Our target is the protein S100-A10, with this sequence: MPSQMEHAMETMMFTFHKFAGDKGFLTKDDLRVLMEKEFPGFLENQKDPLALDKIMKDLDQCRDGKVGFQSFFSLIAGLTIACNDYFVVHMKQKGKK

We start from a minibinder of 92 residues: SMSEATILVLIGAGLVRLYVKLRAKGYGREERRRILKDFVDMKLDEYLPPDASEEEKEKYRKKLDVLLKIIEKLFDEYGDKLDEEFRKLEDN

Modelled complex:
């Protein structure tokens, strides 16, 4: 049976594929939809209308408007650490689940 | 003036991409950490105001060090599997 980490990695791969579709990469529009659905409120809370543009520019290493899975993985890692304070606060308030 | 969260996303994503590159080039753990620390300092200087305190920068460094340790553990245990899955998703 897969470990919780293996399941998490499978979930990341399936999520990427869901929004990338058969073409196998995310456009900026795909990335916006992905972030709105999977990380609701994140972009709005930045109070920077260019936040997505800055994120897309960072992920688009080849300057071809395409975000592959490796770049997506790096985004998820960055989001995890950026949202860490929220997770810690909620864990202390509700106890461990 | 980017938010703390956006700064962490940008630097964190770059940190992971650089980590993967250094690991592929065969750098050892201590040399990777040194290079990655320099990367973090360079990006903080780029993203933060010129008058940002060292205390403020250290707050970011602590969070990004946690991320680095997580990434090191993940690739220590699952690196070959991650490399294989990355190749599958990009090739087809």
């Amino acid at each position: 049976m897969p470990s919780q980490m293996e399941h998490a990695m499978e979930t990341m791969m399936f999520t990427f594929h869901k929004f990338a579709g058969d073409k196998g990469f995310l456009t900026k529009d795909d990335l916006r939809v992905l972030m709105e659905k999977e990380f609701p409120g994140f972009l709005e809370n930045q109070k920077d209308p260019l936040a997505l543009d800055k994120i897309m520019k960072d992920l688009d290493q080849c300057r071809d408007g395409k975000v592959g899975f490796q770049s997506f993985f790096s985004l998820i890692a960055g989001l995890t650490i950026a949202c860490n304070d929220y997770f810690v606060v909620h864990m202390k308030q509700k106890g461990k689940k | 003036s980017m938010s703390e969260a956006t700064i962490l996303v940008l630097i964190g994503a770059g940190l992971v991409r650089l980590y993967v590159k250094l690991r592929a080039k065969g750098y050892g753990r201590e040399e990777r950490r040194r290079i990655l620390k320099d990367f973090v300092d360079m990006k903080l200087d780029e993203y933060l105001p010129p008058d940002a305190s060292e205390e403020e920068k250290e707050k970011y460094r602590k969070k990004l060090d946690v991320l680095l340790k997580i990434i090191e553990k993940l690739f220590d245990e699952y690196g070959d599997k991650l490399d294989e899955e990355f190749r599958k998703l990009e090739d087809n």

The site is mostly helical, and the binder meets it with two helices of its own. Helix 1 lies against the target's Phe42, Ile55, Ser74 and Leu79, with polar contacts to Gln46 and Asp58. Helix 3 runs from the target's Ile81 past Phe73 to Met9, Met13 and Phe69.

Every structure and change in binding here comes from computation, with nothing measured at the bench. Each step edits the best design so far, which we will call the reference.

## Step 1: Position 2

We begin with aspartate in place of Met2, in the binder's opening loop, and predicted binding is about the same. Methionine rests against the target's Lys54. Aspartate makes a salt bridge with that lysine, but also sits near the target's negative Asp48, so attraction and repulsion may cancel. We keep methionine.

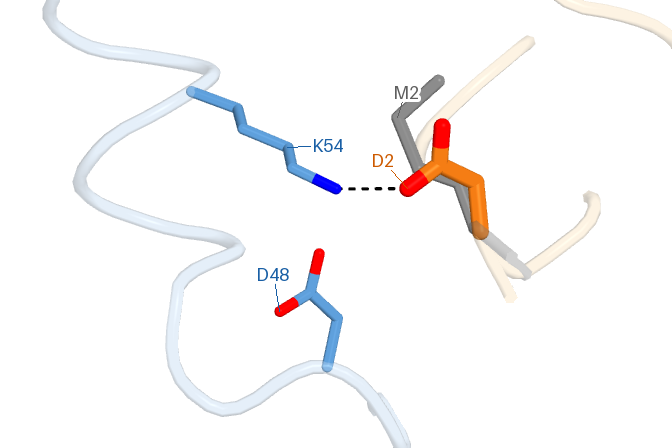
Aspartate in place of Met2, with the old side chain in gray, the new one in orange, and the target's Asp48 and Lys54 in blue. Each close-up shows one of several predicted models, with close polar atoms joined by dashes; some don't hold up in repeat predictions, and the text doesn't count them.

## Step 2: Position 20

Glutamine in place of Val20, on helix 1, is predicted to impair binding. Valine hardly reaches the target's Gln70, whereas glutamine lies against it and forms a hydrogen bond. Why doesn't that help? Perhaps the bond fails to repay the cost of taking polar groups out of water. The reference stands.

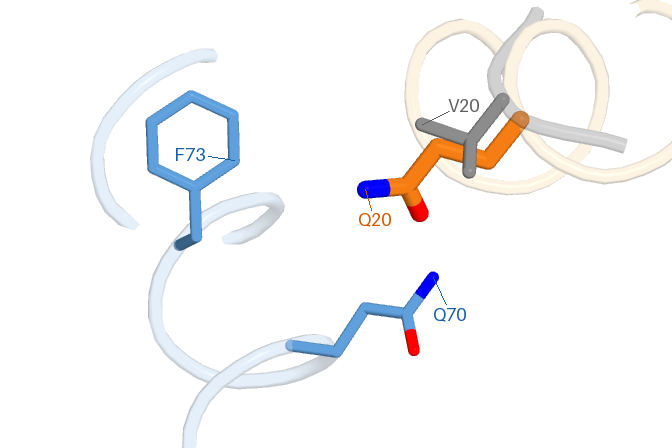
Glutamine in place of Val20, near the target's Gln70 and Phe73.

## Step 3: Position 85

On helix 3, aspartate in place of Glu85 is predicted to impair binding severely. Glutamate leans on the target's Met13; with aspartate, the binder cannot be placed reliably, so we have no new contacts to read. The charge is unchanged and the chain one carbon shorter, which suggests that reach or nonpolar surface matters here. The edit is dropped.

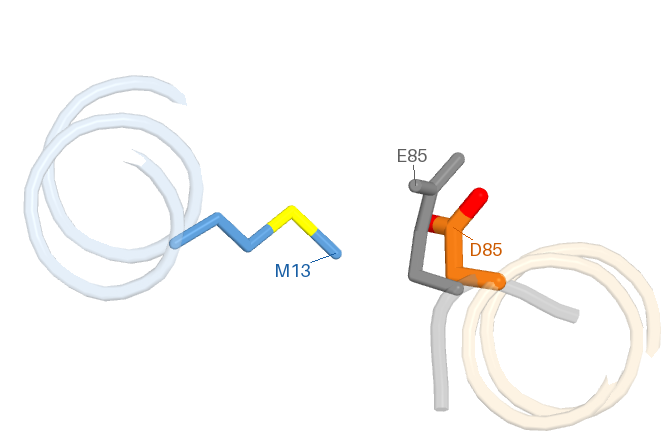
Aspartate in place of Glu85, shown with the target's Met13.

## Step 4: Position 66

With phenylalanine in place of Val66, also on helix 3, predicted binding hardly moves. Valine sits against the target's Ile81, and the much larger ring only grazes it. A bigger side chain does not automatically make more contact, and valine stays.

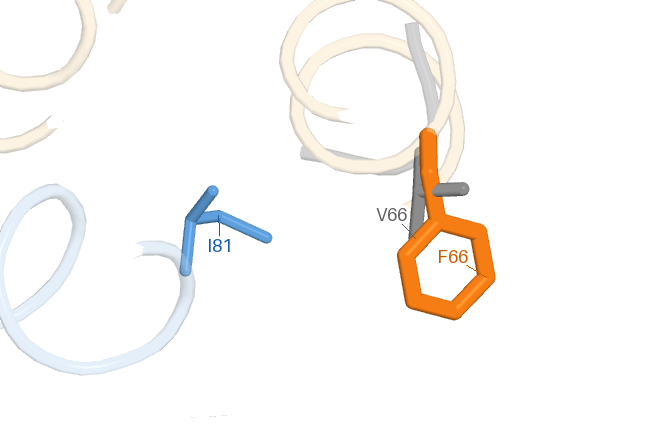
Phenylalanine in place of Val66, beside the target's Ile81.

## Step 5: Positions 6 and 10

Now take two edits on helix 1: aspartate in place of Thr6 and lysine in place of Leu10. Together they are predicted to impair binding greatly. In the reference, Thr6 hydrogen bonds to the target's Gln46, and Leu10 covers the target's Lys54, Ile55 and Asp58. The variant gives no dependable bound structure. New charges near the nonpolar Ile55 could be costly, but we cannot divide the blame, and neither edit is kept.

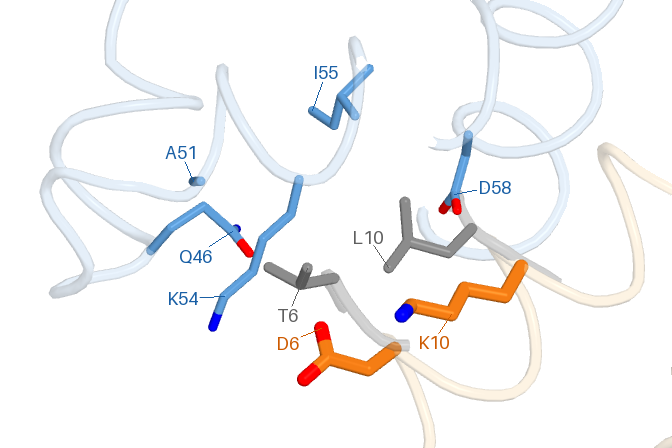
Aspartate in place of Thr6 and lysine in place of Leu10, with the target's Gln46, Ala51, Lys54, Ile55 and Asp58.

## Step 6: Positions 8 and 82

Aspartate in place of Leu8 on helix 1, paired with isoleucine in place of Leu82 on helix 3, is predicted to impair binding sharply. The leucines touch the target's Ala82 and Met9, respectively, and how the variant sits is uncertain. Burying a charge against alanine is a plausible problem, although isoleucine's different branching may also contribute. Both leucines remain.

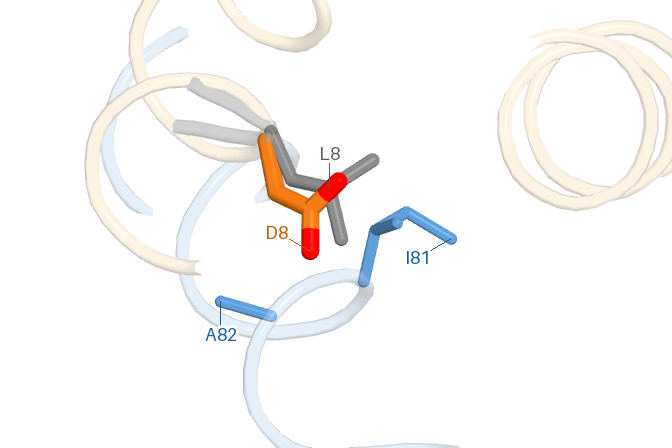
Aspartate in place of Leu8, with the target's Ile81 and Ala82.

## Step 7: Positions 10 and 89

What about tryptophan in place of Leu10, with tyrosine in place of Leu89? The pair is predicted to impair binding heavily. Leu10 fits against the target's Lys54, Ile55 and Asp58, while Leu89, on helix 3, meets the target's Met13 and Phe69. No trustworthy arrangement emerges with the aromatic rings. Either might be too bulky for its place, and we take neither forward.

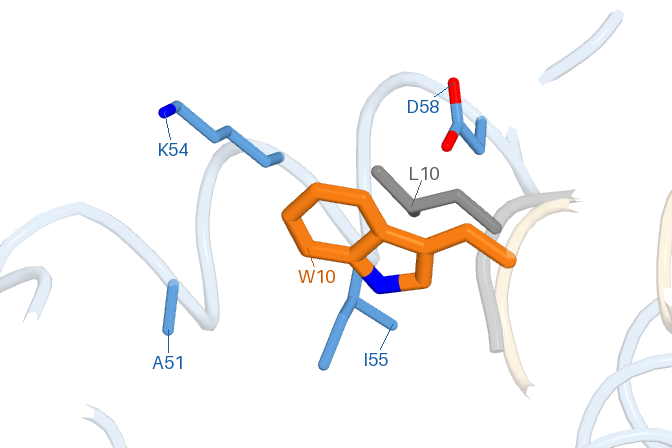
Tryptophan in place of Leu10, with the target's Ala51, Lys54, Ile55 and Asp58.

## Step 8: Position 20

Methionine in place of Val20 is predicted to improve binding greatly. Where valine only brushes the target's Gln70, methionine settles against both Gln70 and Phe73, although the binder's Phe86 loses its contact with Gln70. Recall that glutamine is also longer than valine, yet fares worse. The likely lesson is that this position needs both reach and nonpolar character. This variant becomes the reference.

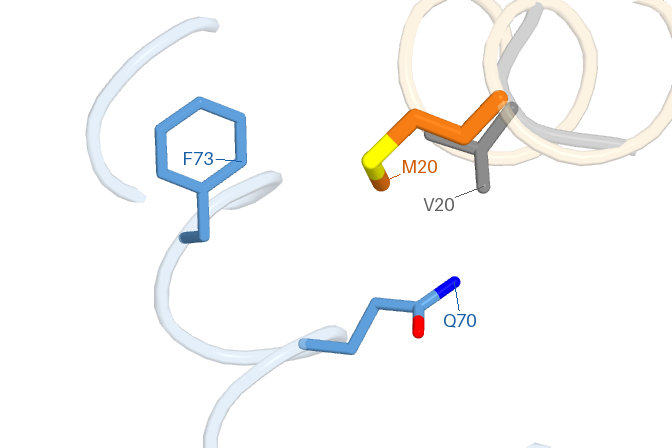
Methionine in place of Val20, beside the target's Gln70 and Phe73.

## Step 9: Position 6

Next comes leucine in place of Thr6, which is predicted to improve binding. Threonine's hydrogen bonding to the target's Gln46 gives way to packing against the target's Ala51 and Ile55. Elsewhere, the binder's Arg17 loses touch with the target's Gln61. Covering nonpolar surface seems worth more here than the polar bonds it replaces. Leu6 joins Met20 in the reference.

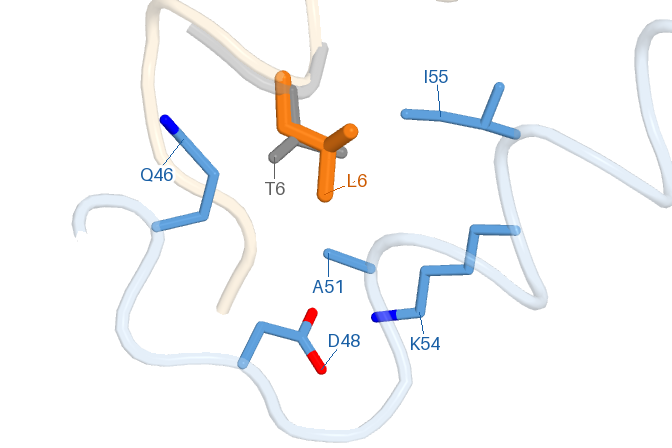
Leucine in place of Thr6, among the target's Gln46, Asp48, Ala51, Lys54 and Ile55.

## Step 10: Position 66

Lysine in place of Val66 leaves predicted binding essentially unchanged. Like valine, lysine lies against the target's Ile81, presumably using the hydrocarbon part of its chain. Farther along, the binder's Leu89 loses contact with the target's His17. We stay with valine.

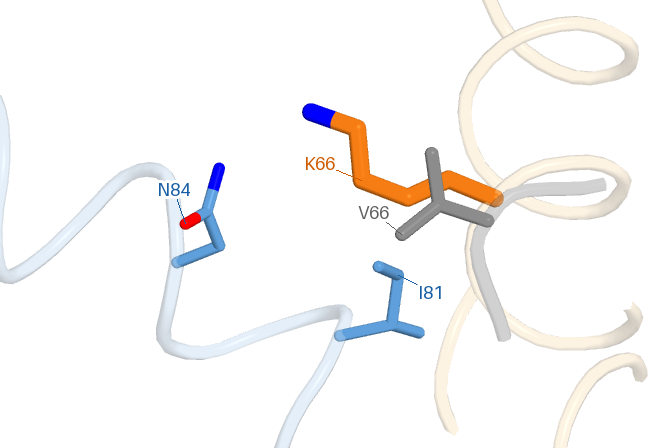
Lysine in place of Val66, near the target's Ile81 and Asn84.

## Step 11: Position 88

Glutamine in place of Lys88, on helix 3, makes no appreciable difference to predicted binding. Neither side chain holds a lasting contact with the target, which probably explains why removing the charge matters so little. The reference is unchanged.

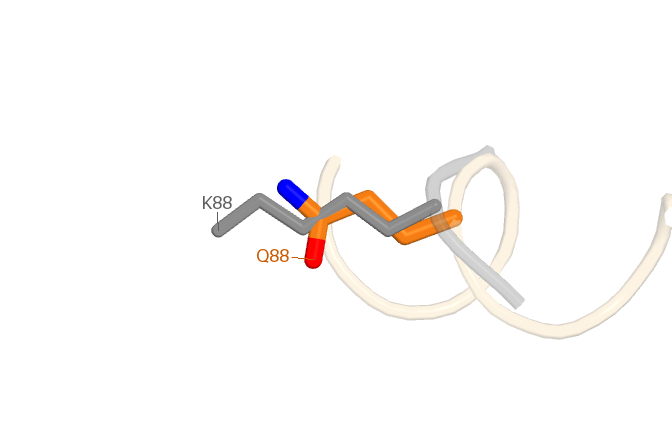
Glutamine in place of Lys88, with no target residue near enough to draw.

## Step 12: Positions 13 and 82

Here we have isoleucine in place of Ala13, on helix 1, and valine in place of Leu82. The combination is predicted to impair binding. Alanine touches the target's Ser74, and isoleucine adds Asp58, Leu59 and Leu75. But the binder's Leu10 and Arg17 both stop packing against Asp58, and Arg17 loses its hydrogen bond to that residue's backbone, picking up the target's Gln61 and Ser71. Meanwhile, valine scarcely reaches the target's Met9, which leucine covers. Crowding at one position, a gap at the other, or both could be responsible. We discard the pair.

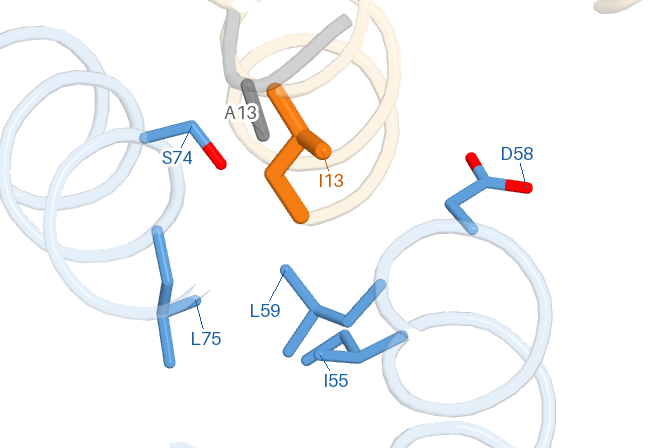
Isoleucine in place of Ala13, with the target's Ile55, Asp58, Leu59, Ser74 and Leu75.

## Step 13: Positions 17 and 71

Methionine in place of Arg17 on helix 1 and leucine in place of Ile71 on helix 3 are together predicted to impair binding severely. Arginine makes a salt bridge with the target's Asp58 and hydrogen bonds to its backbone and to Ser74. Methionine merely rests against the target's Gln61 and Ser74. Position 71 loses its faint contact with the target's Ala77, and other helix 3 residues lose packing against Phe73, Ala77 and Ile81. The missing polar network is a likely cause, though the edits are not separated. Neither is kept.

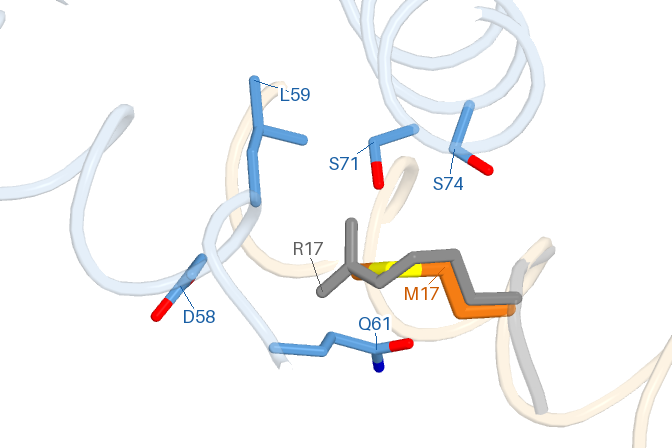
Methionine in place of Arg17, with the target's Asp58, Leu59, Gln61, Ser71 and Ser74.

## Step 14: Positions 85 and 88

Isoleucine in place of Glu85, along with glutamine in place of Lys88, is predicted to improve binding. Glutamate touches only the target's Met13, whereas isoleucine engages Met9, Met13 and Phe69, and the binder's Leu89 gains contact with Met13. Gln88 still has no steady partner and is neutral alone, so the credit probably belongs to isoleucine, a nonpolar side chain on a nonpolar patch. Both edits enter the reference.

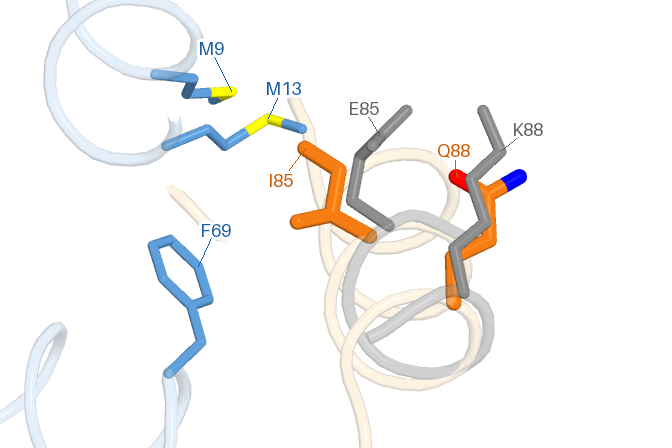
Isoleucine in place of Glu85 and glutamine in place of Lys88, with the target's Met9, Met13 and Phe69.

## Step 15: Position 86

With methionine in place of Phe86, on helix 3, predicted binding stays about level. Both side chains contact the target's Phe69, Gln70 and Phe73, although the binder's Leu89 slips off the target's Met13 in the variant. An aromatic ring appears optional here, but the reference retains it.

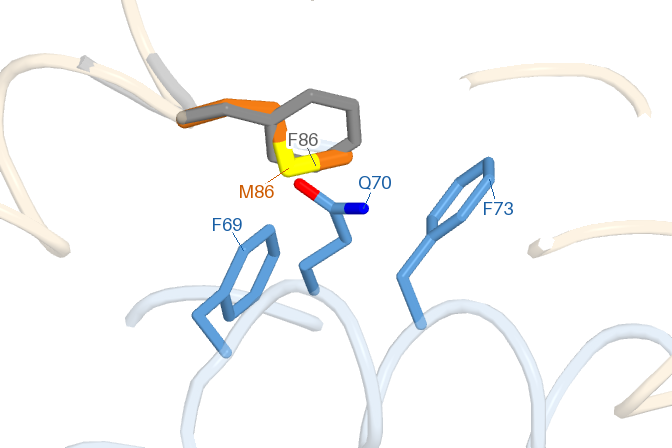
Methionine in place of Phe86, beside the target's Phe69, Gln70 and Phe73.

## Step 16: Position 66

Isoleucine in place of Val66 is predicted neither to improve nor to impair binding noticeably. The contact with the target's Ile81 persists, while the binder's Leu89 again loses the target's Met13. As with phenylalanine and lysine, this position seems tolerant, and valine stays.

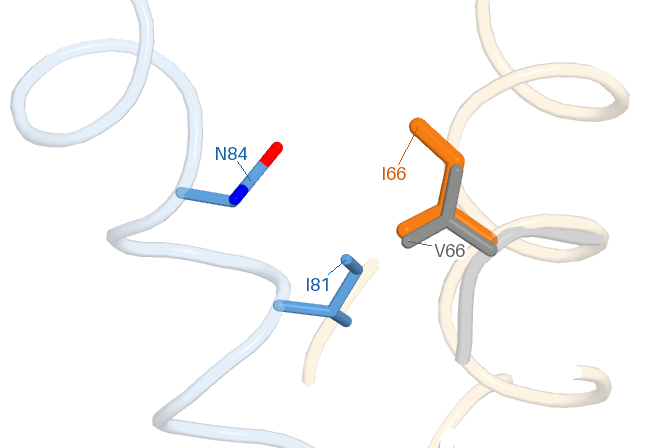
Isoleucine in place of Val66, near the target's Ile81 and Asn84.

## Step 17: Positions 3 and 17

Consider glutamate in place of Ser3, in the opening loop, with lysine in place of Arg17. These edits are predicted to impair binding greatly. Serine hydrogen bonds to the target's Gln46, which glutamate only skims. Lysine keeps arginine's charge but loses the salt bridge to the target's Asp58, bonding instead to the target's Ser71 and the backbone of Leu59. Charge alone may not replace arginine's forked hydrogen-bonding group, though the loop edit could also be costly. Both are dropped.

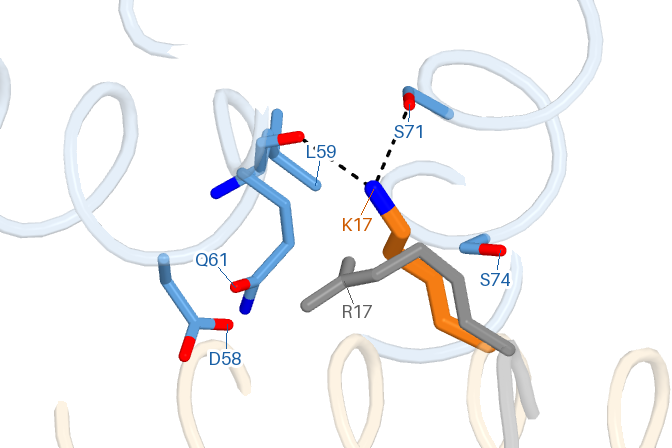
Lysine in place of Arg17, with the target's Asp58, Leu59, Gln61, Ser71 and Ser74.

## What this target wants

The best design carries Leu6, Met20, Ile85 and Gln88, and is predicted to bind far better than the start: SMSEALILVLIGAGLVRLYMKLRAKGYGREERRRILKDFVDMKLDEYLPPDASEEEKEKYRKKLDVLLKIIEKLFDEYGDKLDEIFRQLEDN

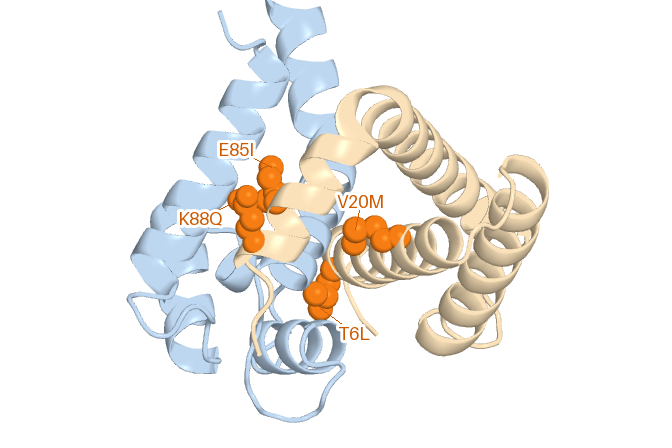
The final complex, with the target in pale blue, the binder in pale orange, and side chains that differ from the start as orange spheres.

The predictions favor nonpolar side chains that reach the target's nonpolar patches. The clearest case is methionine at binder position 20, against the target's Gln70 and Phe73. Leucine at 6 likewise suits the target's Ala51 and Ile55, and isoleucine at 85 suits its Met9, Met13 and Phe69.

They also favor keeping the binder's Arg17 paired with the target's Asp58, along with serine at 3, a small residue at 13, and leucines at 8, 10, 82 and 89, although that evidence comes from paired edits. Binder positions 2, 66, 86 and 88 tolerate the replacements tried.

The predictions argue against glutamine at 20 and aspartate at 85 and, more tentatively, against new charges or extra bulk where helix 1 already fits closely. More contacts do not guarantee better predicted binding, so look at the chemistry of each contact and at what its neighbors give up.